The target is a helix-turn-helix transcriptional regulator from Bacillales, or possibly one domain of it. Its site combines helical surface with neighbouring loops, and offers charged, polar and aromatic side chains to an 80-residue minibinder.

Target sequence: MKNEALITARKNNGLTQEKLALKLEYSKATVSNWENGYSNPSLSDAFKVSEILNEDINVLFSDLKVQVQCTSSFLSNSEAI

Starting binder: SEVDEIGYALNGIANLALYDPRYEEYYKQVQALLKRAKKAKKQFPAEDDDNDTLGNQVDFAHELLPALKKKIKAQRAAAQ

Modelled complex:
Amino acid sequence: MKNEALITARKNNGLTQEKLALKLEYSKATVSNWENGYSNPSLSDAFKVSEILNEDINVLFSDLKVQVQCTSSFLSNSEAI
Amino acid sequence: SEVDEIGYALNGIANLALYDPRYEEYYKQVQALLKRAKKAKKQFPAEDDDNDTLGNQVDFAHELLPALKKKIKAQRAAAQ
Repeated sequence: MKNEALITARKNNGLTQEKLALKLEYSKATVSNWENGYSNPSLSDAFKVSEILNEDINVLFSDLKVQVQCTSSFLSNSEAI
Repeated sequence: SEVDEIGYALNGIANLALYDPRYEEYYKQVQALLKRAKKAKKQFPAEDDDNDTLGNQVDFAHELLPALKKKIKAQRAAAQ
């Protein structure tokens, strides 16, 4: 299910998915996956997004209830250089 | 939808690969999903870059494949 709050907040800040991803130091696909609901950000990433977009984390990620499970990116663990 | 199925499947594999070392099986599944995503992208081209979900899934799969390959190589080396 799409995260419309995240999509709207990003667009209100004049950011493309790519520009938001660059600010977070992630791929565009990662931001796309969050916005489409295919994955959830970690709690630390959710706070970074909240700061960048100047929006309450509970507004952006209303479904981050007790389920504060980092969907740690497999790619981050595999691409450490 | 086909787009959502591909998106959930790729992200599910990425998450499972954190905990389940069946990397070769996951590699084959990602290859199949990449083929599906490329086919679907030709059929339903995005109107602009900010709405190119299928293009993002193609890119995501291209990131996953070498990462899985690296894990397969490490797993094989550890088994020797």

All structures and binding effects here come from computation, not from experiment.

At the start, the binder's first helix sets Asp4, Tyr8 and Asn11 against target Tyr38, with Asn11 also hydrogen bonding to target Asn33 and Ser39. In a binder loop, the Asp49 backbone bonds to target Lys28, and Asp50 forms a salt bridge with target Arg10. From the third helix, Asn56 bonds to target Gln17 and Ser32, and Gln57 to target Asn33. Each candidate is compared with the parent sequence, the best design so far.

The first candidate has glutamate in place of Ala17, and predicted affinity falls. Neither side chain at this first-helix position holds onto the target. Binder Gln57 loses its bond to target Asn33, so the harm may be indirect.

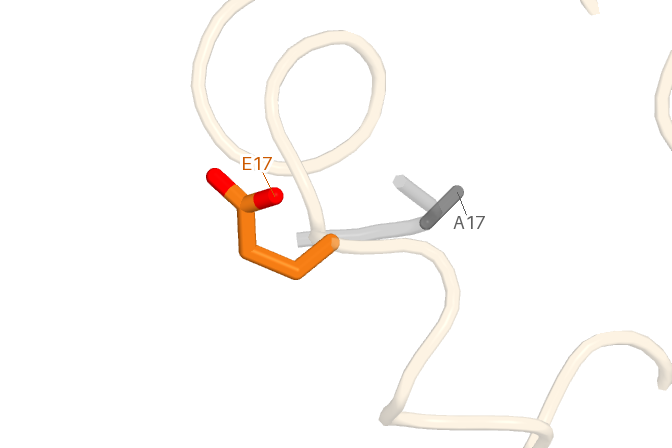
Glutamate in place of Ala17, with the old binder overlaid on the new pose and no target residue near enough to draw; close-ups show old side chains gray, new ones orange and target residues blue. In every panel, a dashed line is a polar contact in that particular model; a bond that most other predictions lack is treated as absent in the text.

With glutamine in place of Asn15, also in the first helix, predicted affinity holds about level. Neither amide makes a lasting contact, and although binder Asn11 stops packing against target Ser39, little comes of it. The parent sequence stays.

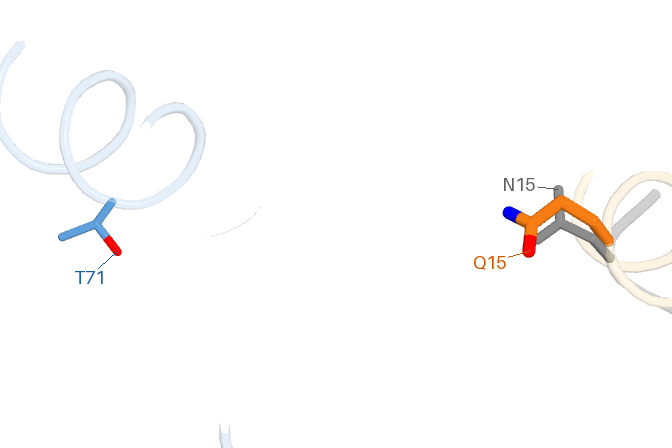
Glutamine in place of Asn15, with target Thr71.

Next come histidine in place of Thr53 and tyrosine in place of Phe60, both in the third helix. Predicted affinity falls. His53, like the threonine, only grazes the target, while Tyr60 rests on target Ala29, Asn33 and Leu75 more fully than the phenylalanine did. However, the binder loop loses its bonds to target Lys28 and Gln17. Either edit could be responsible.

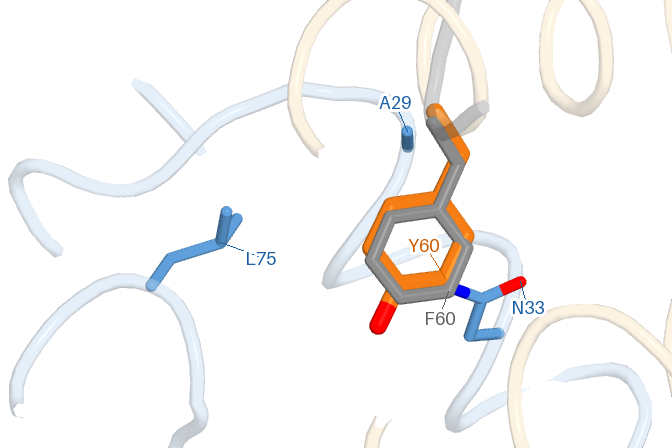
Tyrosine in place of Phe60, with target Ala29, Asn33 and Leu75.

Proline in place of Gly7, together with threonine in place of Asp50, makes predicted affinity fall sharply. Pro7 gains packing against target Tyr38, but proline tends to distort a helix. Neutral Thr50 gives up both the salt bridge to target Arg10 and the bond to the target's Gln17 backbone. Both edits are plausible culprits.

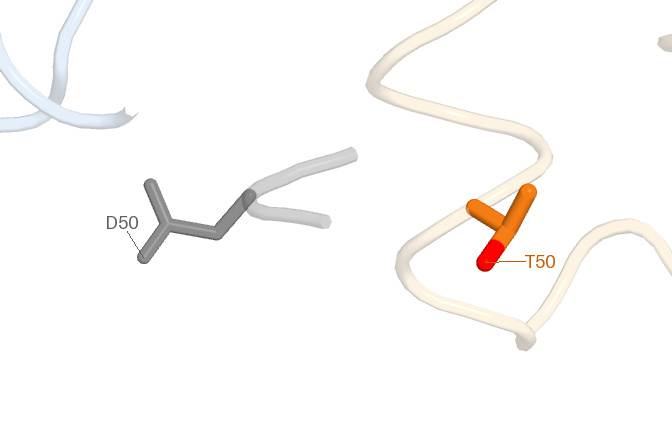
Threonine in place of Asp50, with the old binder overlaid on the new pose and no target residue within drawing range.

Given phenylalanine in place of both Tyr8 and Leu64, predicted affinity falls. Phe8 still lies against target Tyr38 but lacks the hydroxyl that bonded to the target's Met1 backbone. Phe64, in the third helix, newly touches target Phe74, while binder Asn11 loses its bond to target Ser39. The added nonpolar contact may not repay the polar losses.

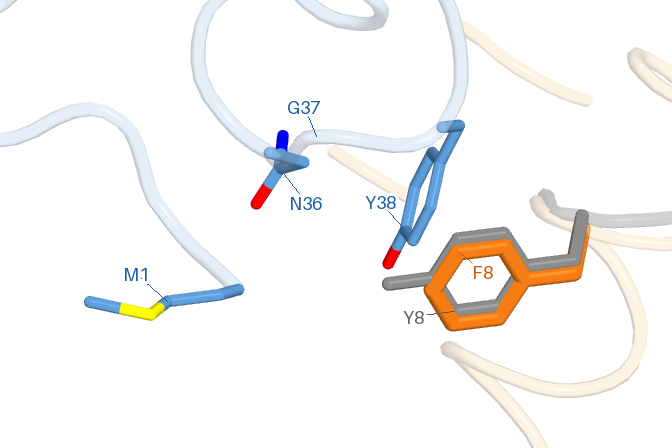
Phenylalanine in place of Tyr8, with target Met1, Asn36, Gly37 and Tyr38.

Glutamine in place of Asn56 brings a fall in predicted affinity. The longer amide keeps the bond to target Gln17, trades the one to Ser32 for one to Asn36, and no longer packs against target Lys28 and Ala29. This spot seems to suit a shorter side chain.

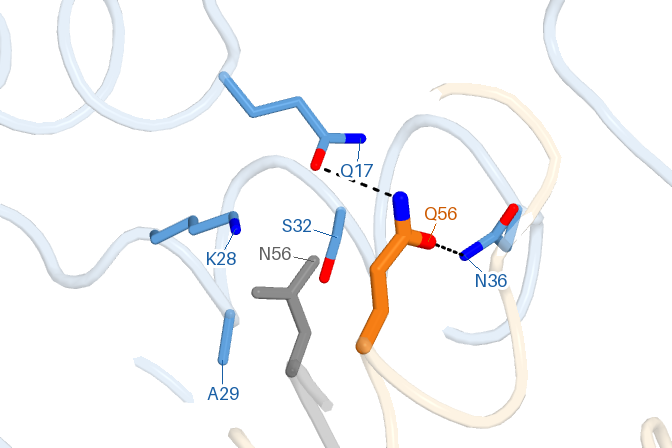
Glutamine in place of Asn56, with target Gln17, Lys28, Ala29, Ser32 and Asn36.

The following candidate carries lysine in place of Gly7 and glutamine in place of Asn11, and predicted affinity falls steeply. The complex cannot be modelled reliably, so the new contacts are unknown. Lysine might crowd target Tyr38, or glutamine might overshoot the asparagine's partners, target Asn33 and Ser39.

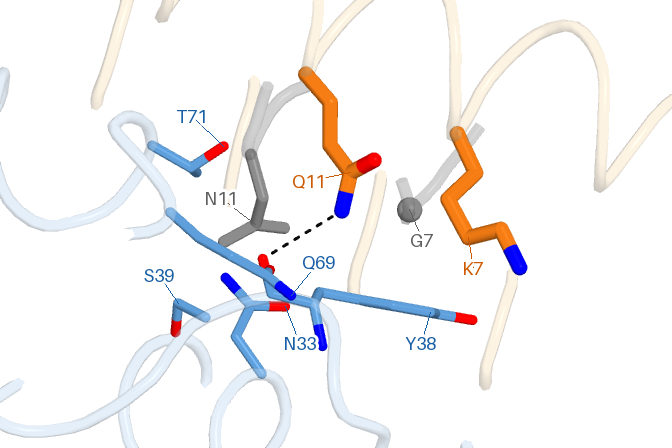
Lysine in place of Gly7 and glutamine in place of Asn11, with target Asn33, Tyr38 and Ser39.

With histidine in place of Gln57, predicted affinity rises. The bond to target Asn33 disappears, but packing against target Tyr38 remains, and a compact, flat ring may suit that aromatic neighbour. Binder Asp50 now also touches target Thr16, and binder Asn56 bonds to target Lys28. This candidate becomes the parent sequence.

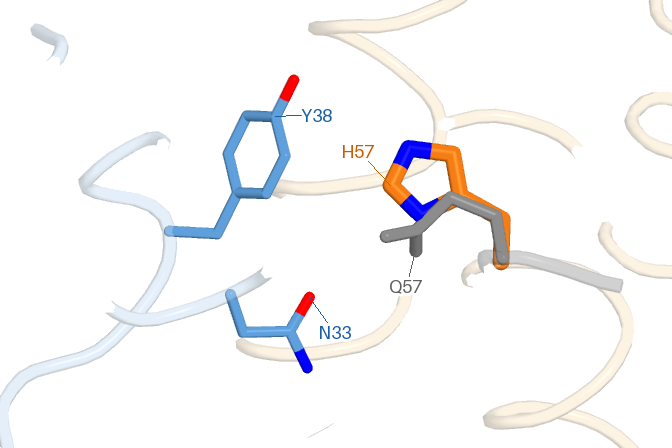
Histidine in place of Gln57, with target Asn33 and Tyr38.

Tyrosine in place of His57, paired with leucine in place of Ala67, produces a large fall in predicted affinity. No trustworthy pose emerges. The bigger ring may not fit beside target Tyr38, although Leu67, at a third-helix position that had no lasting contact, cannot be cleared.

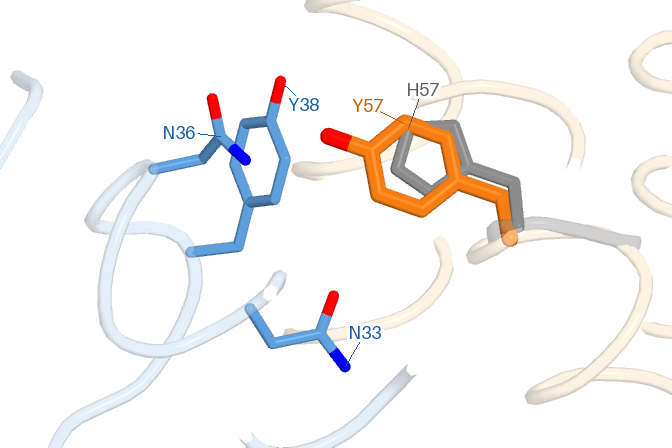
Tyrosine in place of His57, overlaid on the earlier pose, with target Asn33, Asn36 and Tyr38.

Another candidate combines tyrosine in place of Gly7 with threonine in place of Asp50. Predicted affinity falls a long way, and the binder's placement is uncertain. Threonine cannot supply the charge that paired with target Arg10, and tyrosine adds bulk near target Tyr38, but their effects cannot be separated.

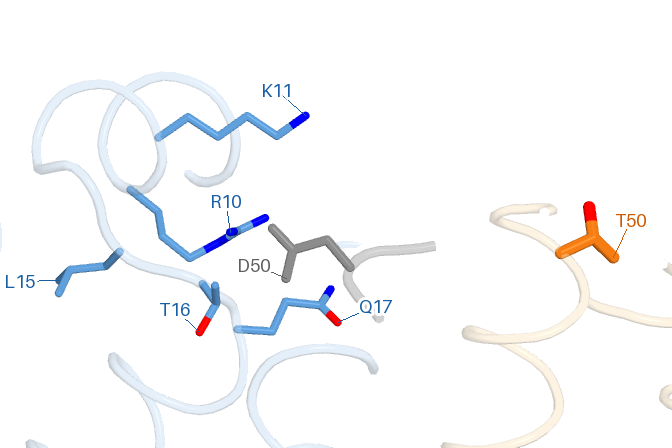
Threonine in place of Asp50, overlaid on the earlier pose, with target Arg10, Thr16 and Gln17.

With leucine in place of Asp4 and tyrosine in place of Phe60, predicted affinity falls sharply. Leu4 still touches target Tyr38 but cannot hydrogen bond to it as the aspartate did. Tyr60 again settles on target Ala29, Asn33 and Leu75, while binder Asp50 lets go of target Thr16 and Gln17. The lost polar contacts may explain the result, though neither edit is tested alone.

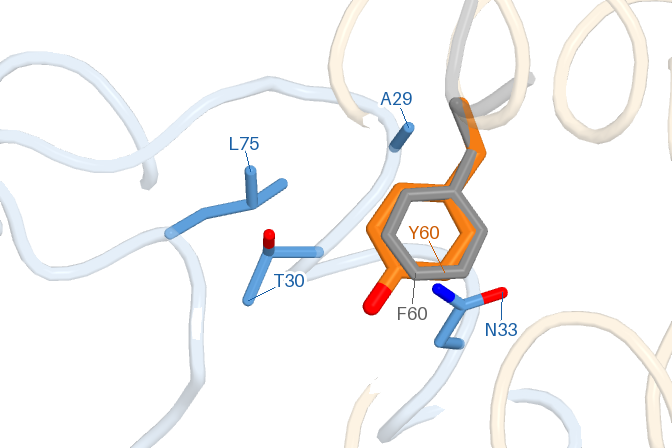
Tyrosine in place of Phe60, with target Ala29, Thr30, Asn33 and Leu75.

Glutamine in place of Asn15 returns, now in the His57 parent sequence, and predicted affinity is essentially unchanged. Again neither residue engages the target steadily, and the edit is not kept.

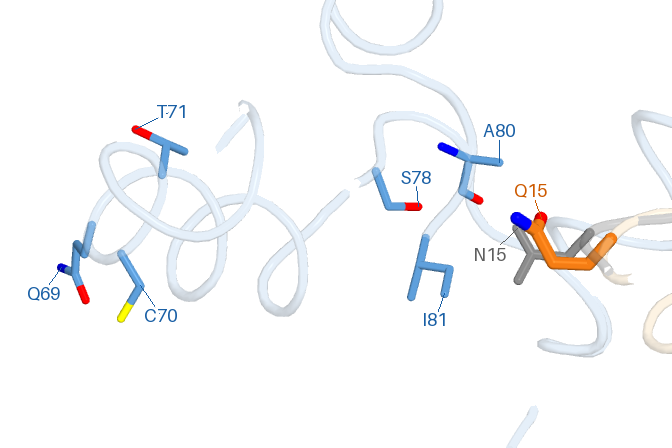
Glutamine in place of Asn15, with target Gln69, Cys70 and Thr71 among its neighbours.

Arginine in place of Phe60 leads to a steep fall in predicted affinity, with no dependable pose. The phenylalanine lay lightly over target Ala29 and Asn33. A long, charged side chain probably suits that uncharged patch less well than a ring.

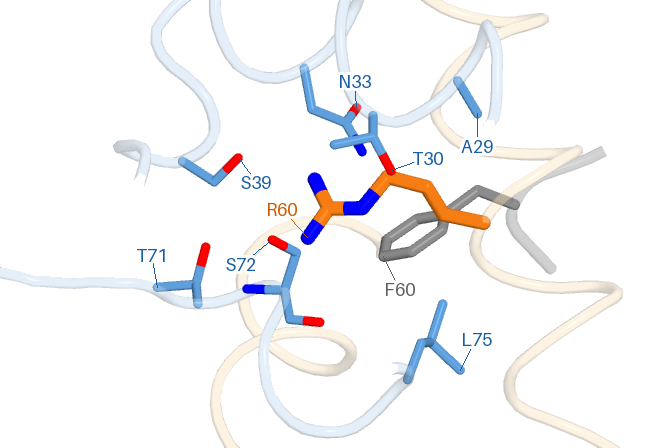
Arginine in place of Phe60, overlaid on the earlier pose, with target residues including Ala29, Asn33 and Leu75.

When aspartate in place of Asn56 accompanies tyrosine in place of Phe60, predicted affinity rises. Asp56, about the size of asparagine, keeps the bond to target Ser32 and turns the hydrogen bond with target Lys28 into a salt bridge. Tyr60 packs against target Ala29 and Asn33, and binder Asp50 gains packing on target Gln17. The charge pairing is an attractive explanation, but the credit belongs to the two edits together, and both enter the parent sequence.

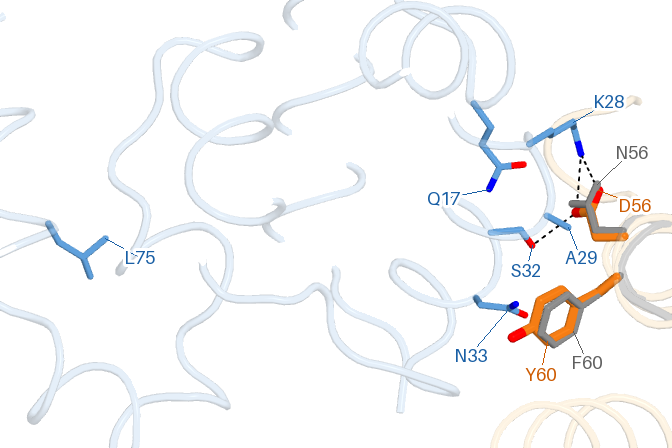
Aspartate in place of Asn56 and tyrosine in place of Phe60, with target Lys28, Ala29, Ser32 and Asn33.

Tryptophan in place of Asp49 makes predicted affinity fall heavily. The aspartate sat near the like charge of target Glu18, but its backbone bonded to target Lys28. Trp49 lies against target Lys2 instead, and binder Asp50 loses its salt bridge to target Arg10. Removing a repulsion apparently does not make up for displacing the loop.

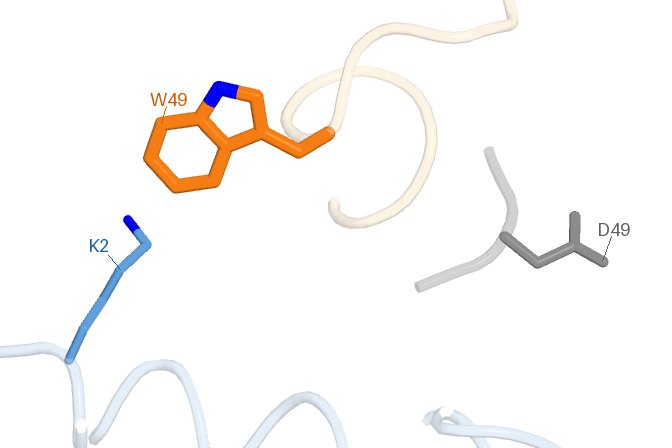
Tryptophan in place of Asp49, with target Lys2 and the old binder overlaid on the new pose.

With glutamine in place of Asp56, there is a large fall in predicted affinity. Gln56 bonds to target Gln17 and Ser32 but forfeits the salt bridge to target Lys28 and the packing on Ala29. Binder Asn11 also leaves target Ser39. Both charge and short reach probably matter here.

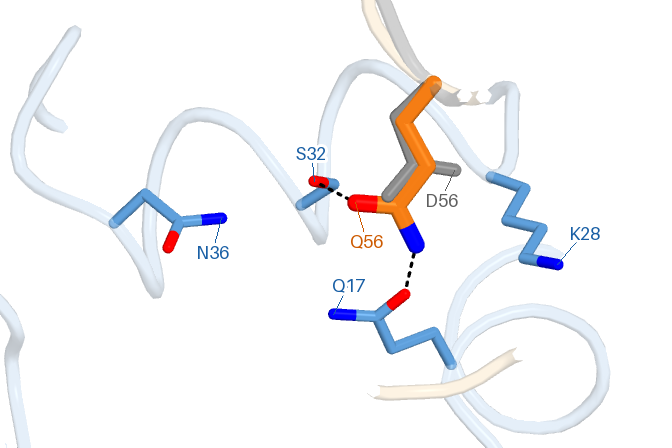
Glutamine in place of Asp56, with target Gln17, Lys28, Ser32 and Asn36 and the old binder overlaid on the new pose.

For lysine in place of Thr53, predicted affinity falls. The threonine only brushed target Ser32, Asn36 and Tyr38, whereas Lys53 brings a positive charge close to target Lys2. Binder Asp52 gains a salt bridge to target Lys28, but the loop's links from Asp49 to Lys28 and from Asp50 to Arg10 break, suggesting an unfavourable shift.

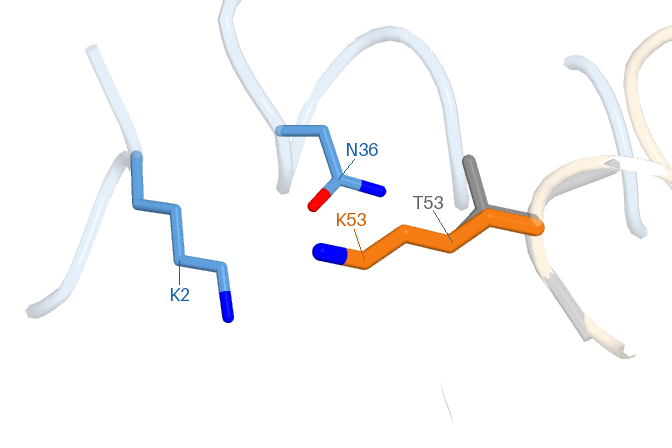
Lysine in place of Thr53, with target Lys2 and Asn36 and the old binder overlaid on the new pose.

The best design overall carries Asp56, His57 and Tyr60. Its predicted affinity is far above that of the start, and its interface is modelled with confidence.

Final binder: SEVDEIGYALNGIANLALYDPRYEEYYKQVQALLKRAKKAKKQFPAEDDDNDTLGDHVDYAHELLPALKKKIKAQRAAAQ

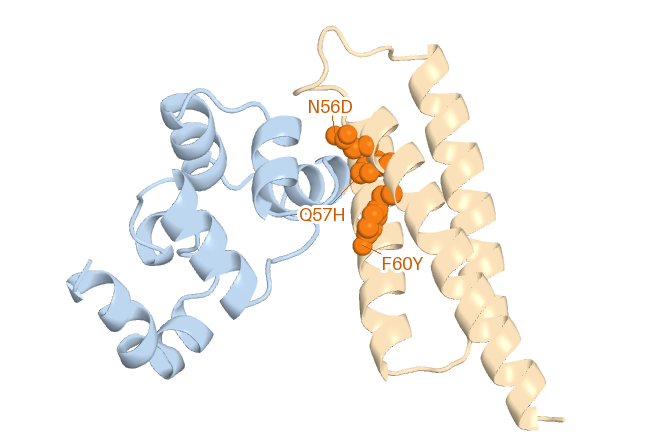
The final complex, with the target pale blue, the binder pale orange and side chains that differ from the start as orange spheres.

For this target, the predictions favor a first helix that meets target Tyr38 while keeping its hydrogen bonds: Asp4 to that tyrosine, Tyr8 to the target's Met1 backbone, and Asn11 to target Asn33 and Ser39. They favor an undisturbed binder loop, with the Asp49 backbone holding target Lys28 and acidic Asp50 facing target Arg10. In the third helix, they favor a short acid at 56 for target Lys28, histidine at 57 against target Tyr38, and an aromatic ring at 60 over target Ala29 and Asn33. Binder Glu63 adds a bond to target Ser27.

They disfavor glutamate at binder position 17, tryptophan at 49, glutamine at 56, and positive charge at 53 or 60. Replacing Gly7 or Asp50, or removing polar groups at 4 and 8, also looks risky, though those edits appear only in pairs.